Edits to a minibinder for a Streptomyces plasmid stabilization protein

How can a helical binder cover a surface where hydrophobic strands lie beside loops with polar side chains and exposed backbone? A site on a plasmid stabilization protein from Streptomyces poses this problem for a 91-residue minibinder. All structures and outcomes here come from computed predictions of the interface, not from measured affinities.

The target sequence: MGRHTPRRARIVFYDVAQEQIEKMTEAERLRLDPVLAAVSRNPEIGVPSKHGAVREHRADGVRILYVPTALGTLVLVAYIETD

The starting binder: SKEIAELEKAVKYNGKSINQVENNKDDSPTDIMIKKFTLIAAIADIALVLTGDINAVSLSDLRKMSLKDLLKTAKKYLKMLKAKLAAAKAQ

Computed backbone of the complex, before any changes:
Amino acid sequence: MGRHTPRRARIVFYDVAQEQIEKMTEAERLRLDPVLAAVSRNPEIGVPSKHGAVREHRADGVRILYVPTALGTLVLVAYIETD
Amino acid sequence: SKEIAELEKAVKYNGKSINQVENNKDDSPTDIMIKKFTLIAAIADIALVLTGDINAVSLSDLRKMSLKDLLKTAKKYLKMLKAKLAAAKAQ
């Protein structure tokens, strides 16, 4: 009776990203949720930036800038953009 | 040990991130924002590894700091992490 549960990173929002979420419509939040879930399940999914550990992930008209942490336990989201 | 392996990974990962950041006066505002965000994330990551507490640093306080001061702070945290690793290896 063994069970394998994939590890998921906890999402933490910086102040700017938190403010952006608070201003989002319900429709925008629904599109954001799967983007955050994808990064939580695989923090390395995003495209690396030229300036270090910052990554970008874009799907469904939502783009986030974030940094995974060394042990894979956190993802820090700095910025969110919706089209 | 598991503790030593995790500390080594954190030193290597955050050391790379911090050492690649240079304060360049030709940087655009976007470049500066990304560099500051990289350093804030490194500080938060290291502080979590050192203390086990995600709230050990204030992200809002770090956001107010200059790139120069963030770089100094990140290097200080990295030094503390390296010291913890050295102490763990000495046991």

Each variant edits the incumbent, the best binder so far, and is compared with it.

Binder Thr38, in helix 2, hydrogen-bonds to the backbone of target His51. Is Thr38→Tyr harmful or helpful? Very harmful, the prediction suggests, so the starting design stays. No reliable bound arrangement emerges, perhaps because the large ring cannot fit against this target loop.

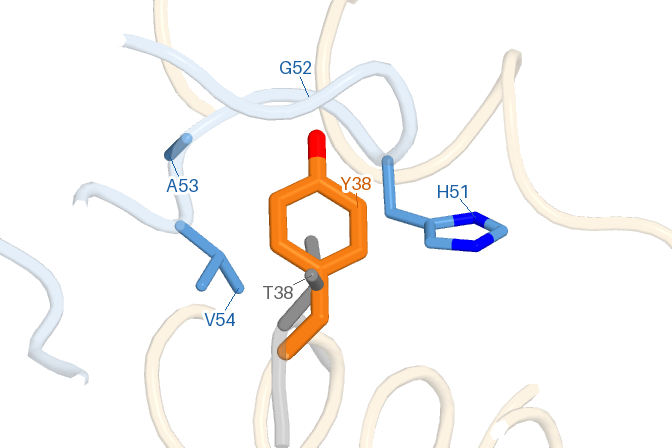
Thr38→Tyr, with the old side chain in gray, the new one in orange, and target His51, Gly52, Ala53 and Val54 in blue. Throughout, dashed lines are the polar contacts of just the one model drawn; the text counts only contacts that most of the models share.

Binder Phe37, in helix 2, rests against target Tyr14 and Ala78. Phe37→Asp: keep or toss? Either; predicted binding is about the same, and Phe37 stays. The aspartate touches Tyr14 and hydrogen-bonds to it. The binder shifts, gaining contacts with target Thr69 and Leu71 while its own Tyr13 loses hold, so gains may offset losses.

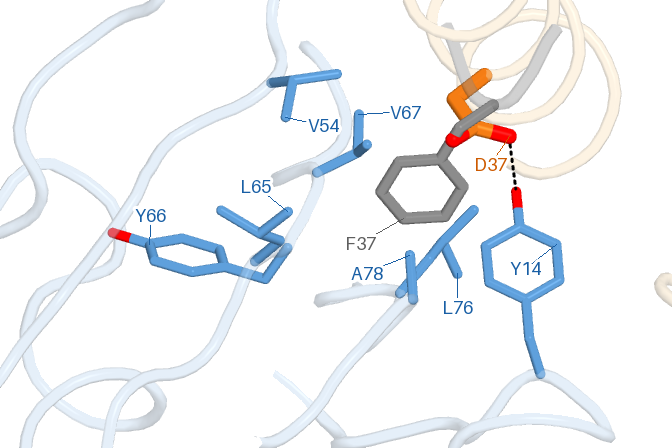
Phe37→Asp beside target Tyr14, Leu65, Val67 and Ala78.

Binder Thr38 still has its hydrogen bond to the backbone of target His51. Does Thr38→Leu hurt or help binding? It helps, by prediction, and this variant becomes the incumbent. Leucine gives up the bond and lies against target Ala53 and Val54, which suggests that nonpolar contact is worth more here than the hydroxyl.

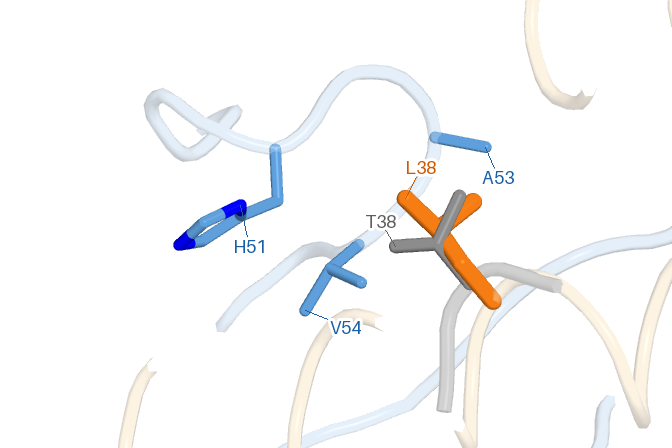
Thr38→Leu beside target His51, Ala53 and Val54.

Binder Ala41, in helix 2, touches target Val67, and its backbone hydrogen-bonds to target Tyr14. Would Ala41→Arg make a stronger or a weaker candidate? A far weaker one, as modelled, so Ala41 stays. The binder cannot be placed with confidence. Probably a long, charged side chain finds neither room nor a partner where the methyl group sits.

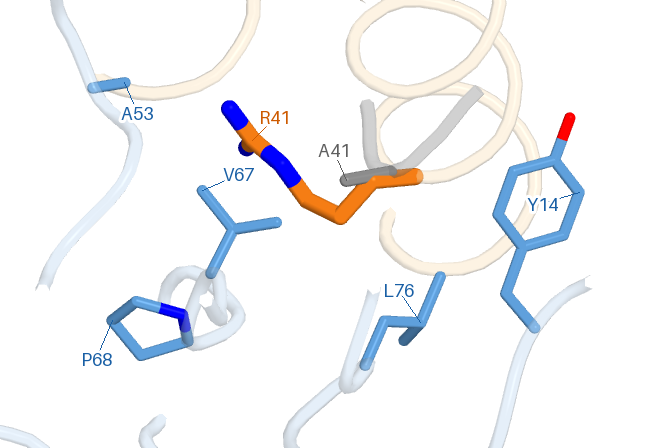
Ala41→Arg beside target Tyr14, Val67, Pro68 and Leu76.

Binder Leu38 contacts target Ala53 and Val54. Does Leu38→Ala undermine what the incumbent does well? No, it builds on it with a large predicted gain and is carried forward. Alanine only grazes target His51 and Val54, but binder Ser17 now meets target Gly52 and hydrogen-bonds to the Ala53 backbone, while binder Tyr13 settles against target Pro68. A small residue may let helix 1 approach. Size alone cannot explain leucine beating threonine, so nonpolar character and a preference for helices probably count too.

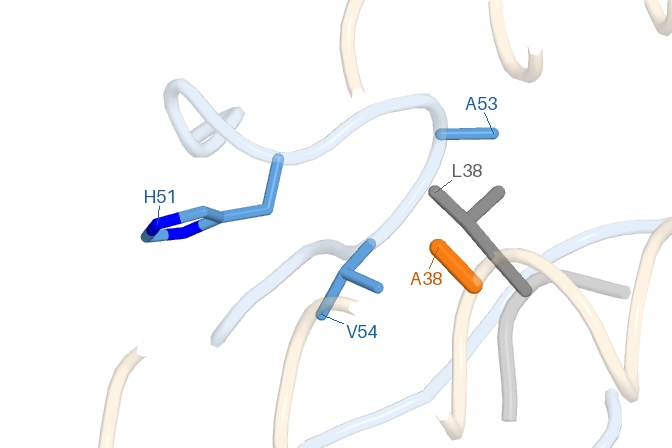
Leu38→Ala beside target His51, Ala53 and Val54.

Binder Arg63, in helix 3, touches target Asp15 and Val16 and forms a salt bridge with Asp15. Is Arg63→Glu harmful or helpful? Helpful, according to the prediction, and the edit joins the incumbent. Glutamate contacts target Tyr14 and Asp15 and hydrogen-bonds to the backbone of Asp15 and Val16. Elsewhere, binder Asn24, Met33 and Phe37 gain contacts with target Lys50, Tyr79 and Leu65, respectively. Backbone amides at the start of a helix suit a carboxylate, which may outweigh the repulsion from Asp15.

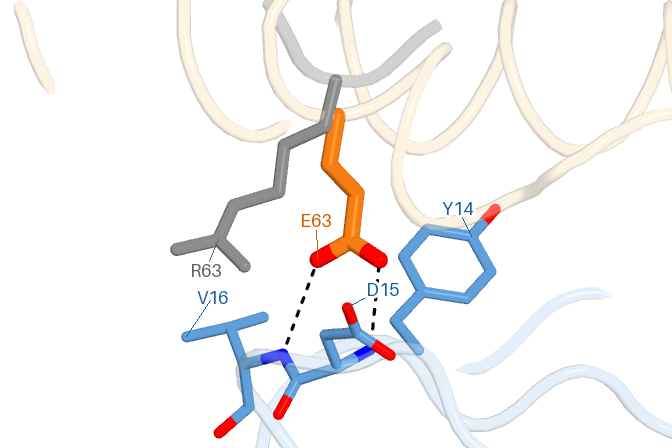
Arg63→Glu beside target Tyr14, Asp15 and Val16.

Binder Phe37 now lies among target Tyr14, Val16, Leu65, Ala78 and Tyr79. Phe37→Asn: keep or toss? Toss; predicted binding worsens. Asparagine retains a backbone hydrogen bond to Tyr14 but touches only Tyr14 and Ala78, and binder Asn24 and Asp26 lose their links to target Lys50. Reduced hydrophobic coverage is a likely cause. Aspartate is tolerated here in the starting design, but there the ring has less contact to lose and the binder shifts.

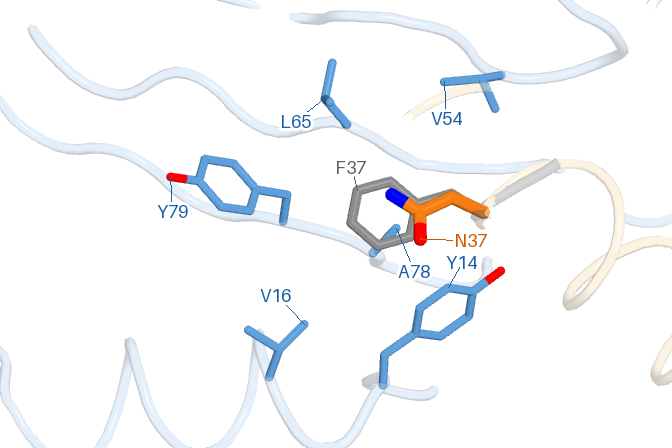
Phe37→Asn beside target Tyr14, Val16, Leu65, Ala78 and Tyr79.

Binder Gln20, in helix 1, leans on target Gly52. Does Gln20→Ser hurt or help binding? Neither, as computed, so Gln20 stays. Serine hydrogen-bonds to the backbone of target Lys50 and Gly52, while binder Asn24 trades its bond to Lys50 for contact with target His51. The exchange seems roughly even.

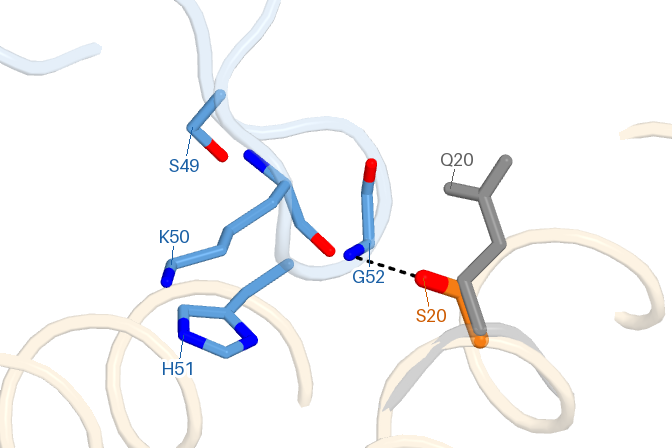
Gln20→Ser beside target Ser49, Lys50, His51 and Gly52.

Binder Leu59, in helix 3, just brushes target Val12, Phe13 and Tyr14. Would Leu59→Ile make a stronger or a weaker candidate? Neither; it is predicted to be about equivalent, and the incumbent stands. Isoleucine rests against Tyr14, probably too modest a change at the rim to matter.

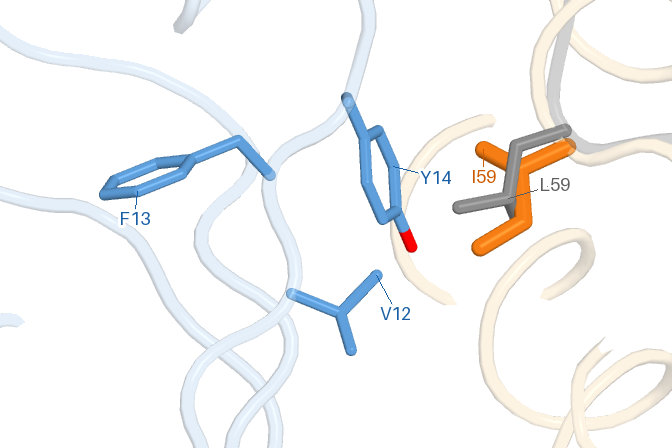
Leu59→Ile beside target Val12, Phe13 and Tyr14.

Binder Tyr13, in helix 1, covers target Ala53, Pro68, Thr69 and Ala70 and hydrogen-bonds to the Pro68 backbone. Does Tyr13→Phe undermine the incumbent? No, it keeps pace in the prediction without replacing it. The ring covers the same residues, though the bond disappears and binder Asp45 loses its packing against Ala70. The hydroxyl appears dispensable.

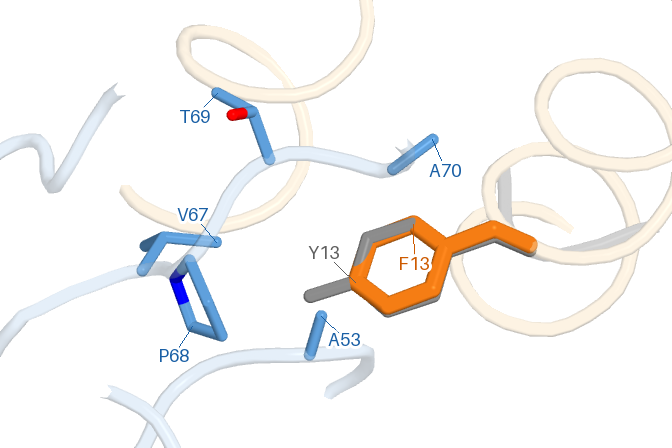
Tyr13→Phe beside target Ala53, Pro68, Thr69 and Ala70.

Binder Glu6, in helix 1, touches target Leu71. Is Glu6→Ala harmful or helpful? Neither, by prediction, and Glu6 remains. Alanine still reaches Leu71, so this contact presumably needs only the carbon nearest the backbone.

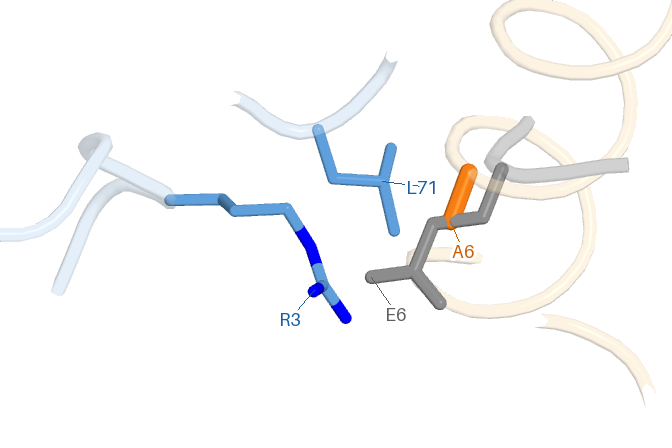
Glu6→Ala beside target Arg3 and Leu71.

Binder Asp31, in helix 2, sits against target His51 and hydrogen-bonds to it. Asp31→Gly: keep or toss? Either; modelled binding hardly changes, and Asp31 stays. Glycine scarcely reaches His51, but binder Asp26 leaves its salt bridge with target Lys50 to bond with the histidine, and binder Ala38 meets target Gly52. These adjustments may compensate.

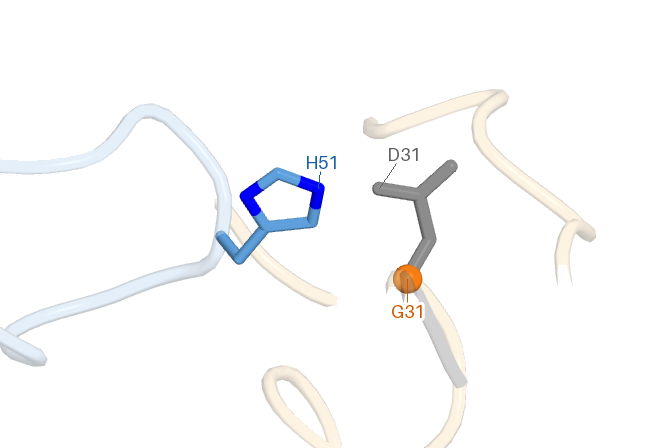
Asp31→Gly beside target His51.

Binder Ile34, in helix 2, contacts target His51, Val54 and Leu65. Does Ile34→Phe hurt or help binding? Neither, the prediction says, so Ile34 is retained. Phenylalanine keeps His51 and Leu65 but loses Val54, and its broader face may make up the difference.

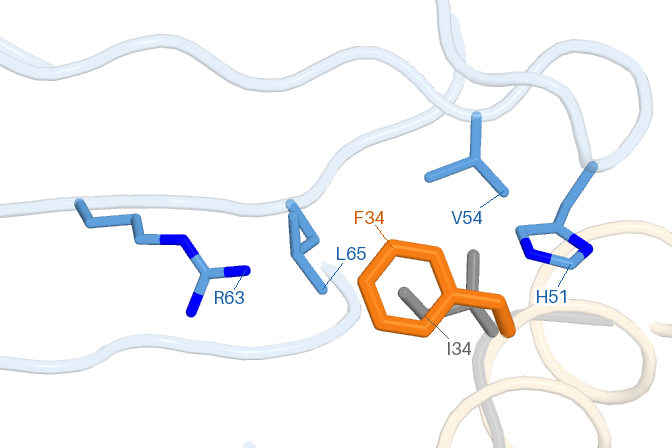
Ile34→Phe beside the target's His51, Val54, Arg63 and Leu65.

Binder Asp26, in a loop, forms a salt bridge with target Lys50. Would Asp26→Ser make a stronger or a weaker candidate? Neither; expected binding is similar, and the incumbent holds. Serine only skims target Lys50 and His51, while binder Asn24 gains a hydrogen bond to His51. The bridge may be worth little, as is common where water competes.

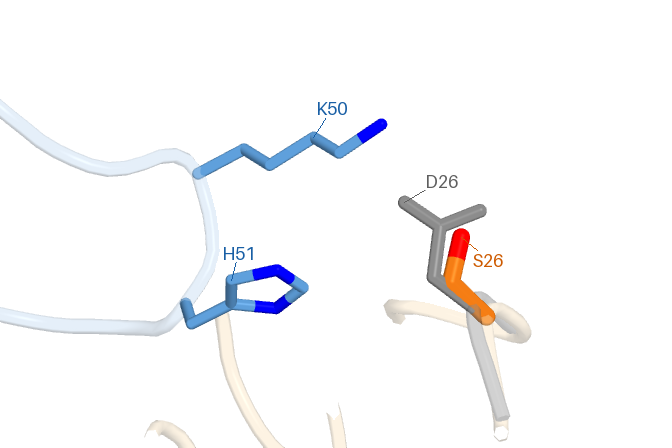
Asp26→Ser beside target Lys50 and His51.

Binder Tyr13 still spans target Ala53 and Pro68 through Ala70. Does Tyr13→Ser undermine what the incumbent does well? No, it is predicted to keep pace, though Tyr13 stays. Serine touches only Ala70, and binder Asp45 loses its packing against that residue. The contacts do not explain why removing the ring costs so little.

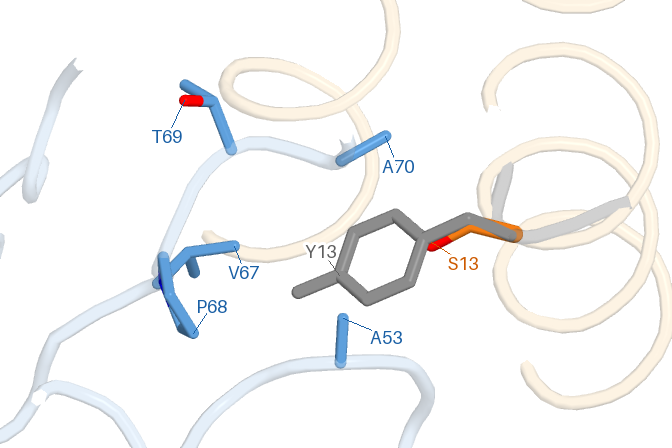
Tyr13→Ser beside target Ala53, Pro68, Thr69 and Ala70.

Binder Gln20 still rests on target Gly52. Is Gln20→Lys harmful or helpful? Neither, as modelled, and the incumbent is unchanged. Lysine lies along target Lys50 and Gly52 and hydrogen-bonds to the backbone of target Ser49. Together with the serine result, this suggests a position open to varied polar side chains.

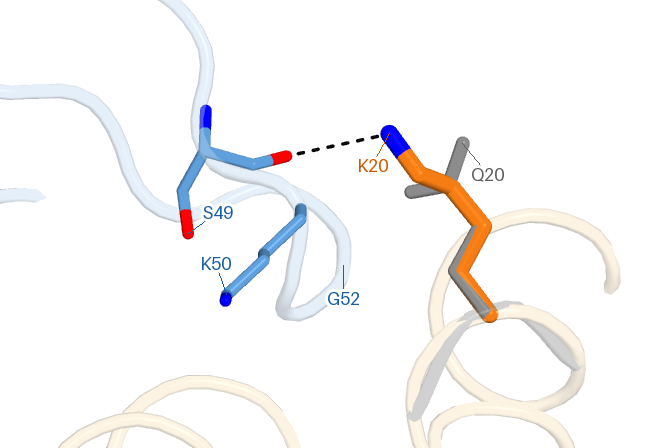
Gln20→Lys beside target Ser49, Lys50 and Gly52.

The best design overall carries Thr38→Ala and Arg63→Glu. It ranks far above the start, with a confidently predicted interface.

Its sequence: SKEIAELEKAVKYNGKSINQVENNKDDSPTDIMIKKFALIAAIADIALVLTGDINAVSLSDLEKMSLKDLLKTAKKYLKMLKAKLAAAKAQ

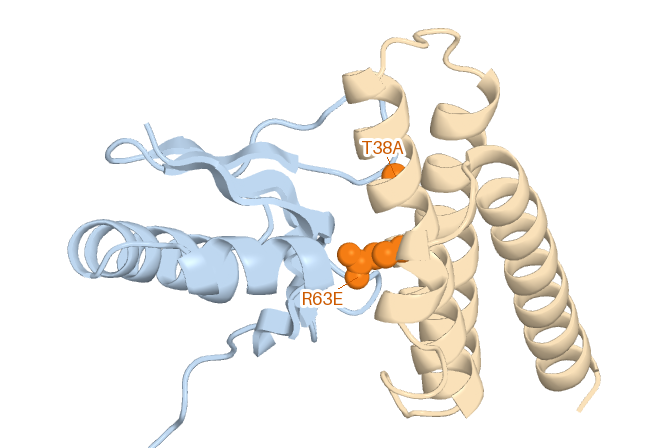
The whole final complex, with the target in pale blue, the binder in pale orange, and the side chains that differ from the start as orange spheres.

The predictions favor a binder whose helix 2 presents small, nonpolar side chains at positions 38 and 41, near target Val54 and Val67. Alanine is the best residue tried at each; tyrosine at 38 and arginine at 41 are the clearest things to avoid. In the improved interface, binder position 37 prefers phenylalanine to asparagine against the hydrophobic patch around target Tyr14, Leu65 and Tyr79. At binder position 63, a glutamate bonded to the backbone of target Asp15 and Val16 is favored over an arginine salt bridge.

Binder positions 6, 13, 20, 26, 31, 34 and 59 tolerate the edits tried, at least singly. What this target seems to reward is a close fit along helix 2, cover for its hydrophobic strands, and hydrogen bonds to its exposed backbone.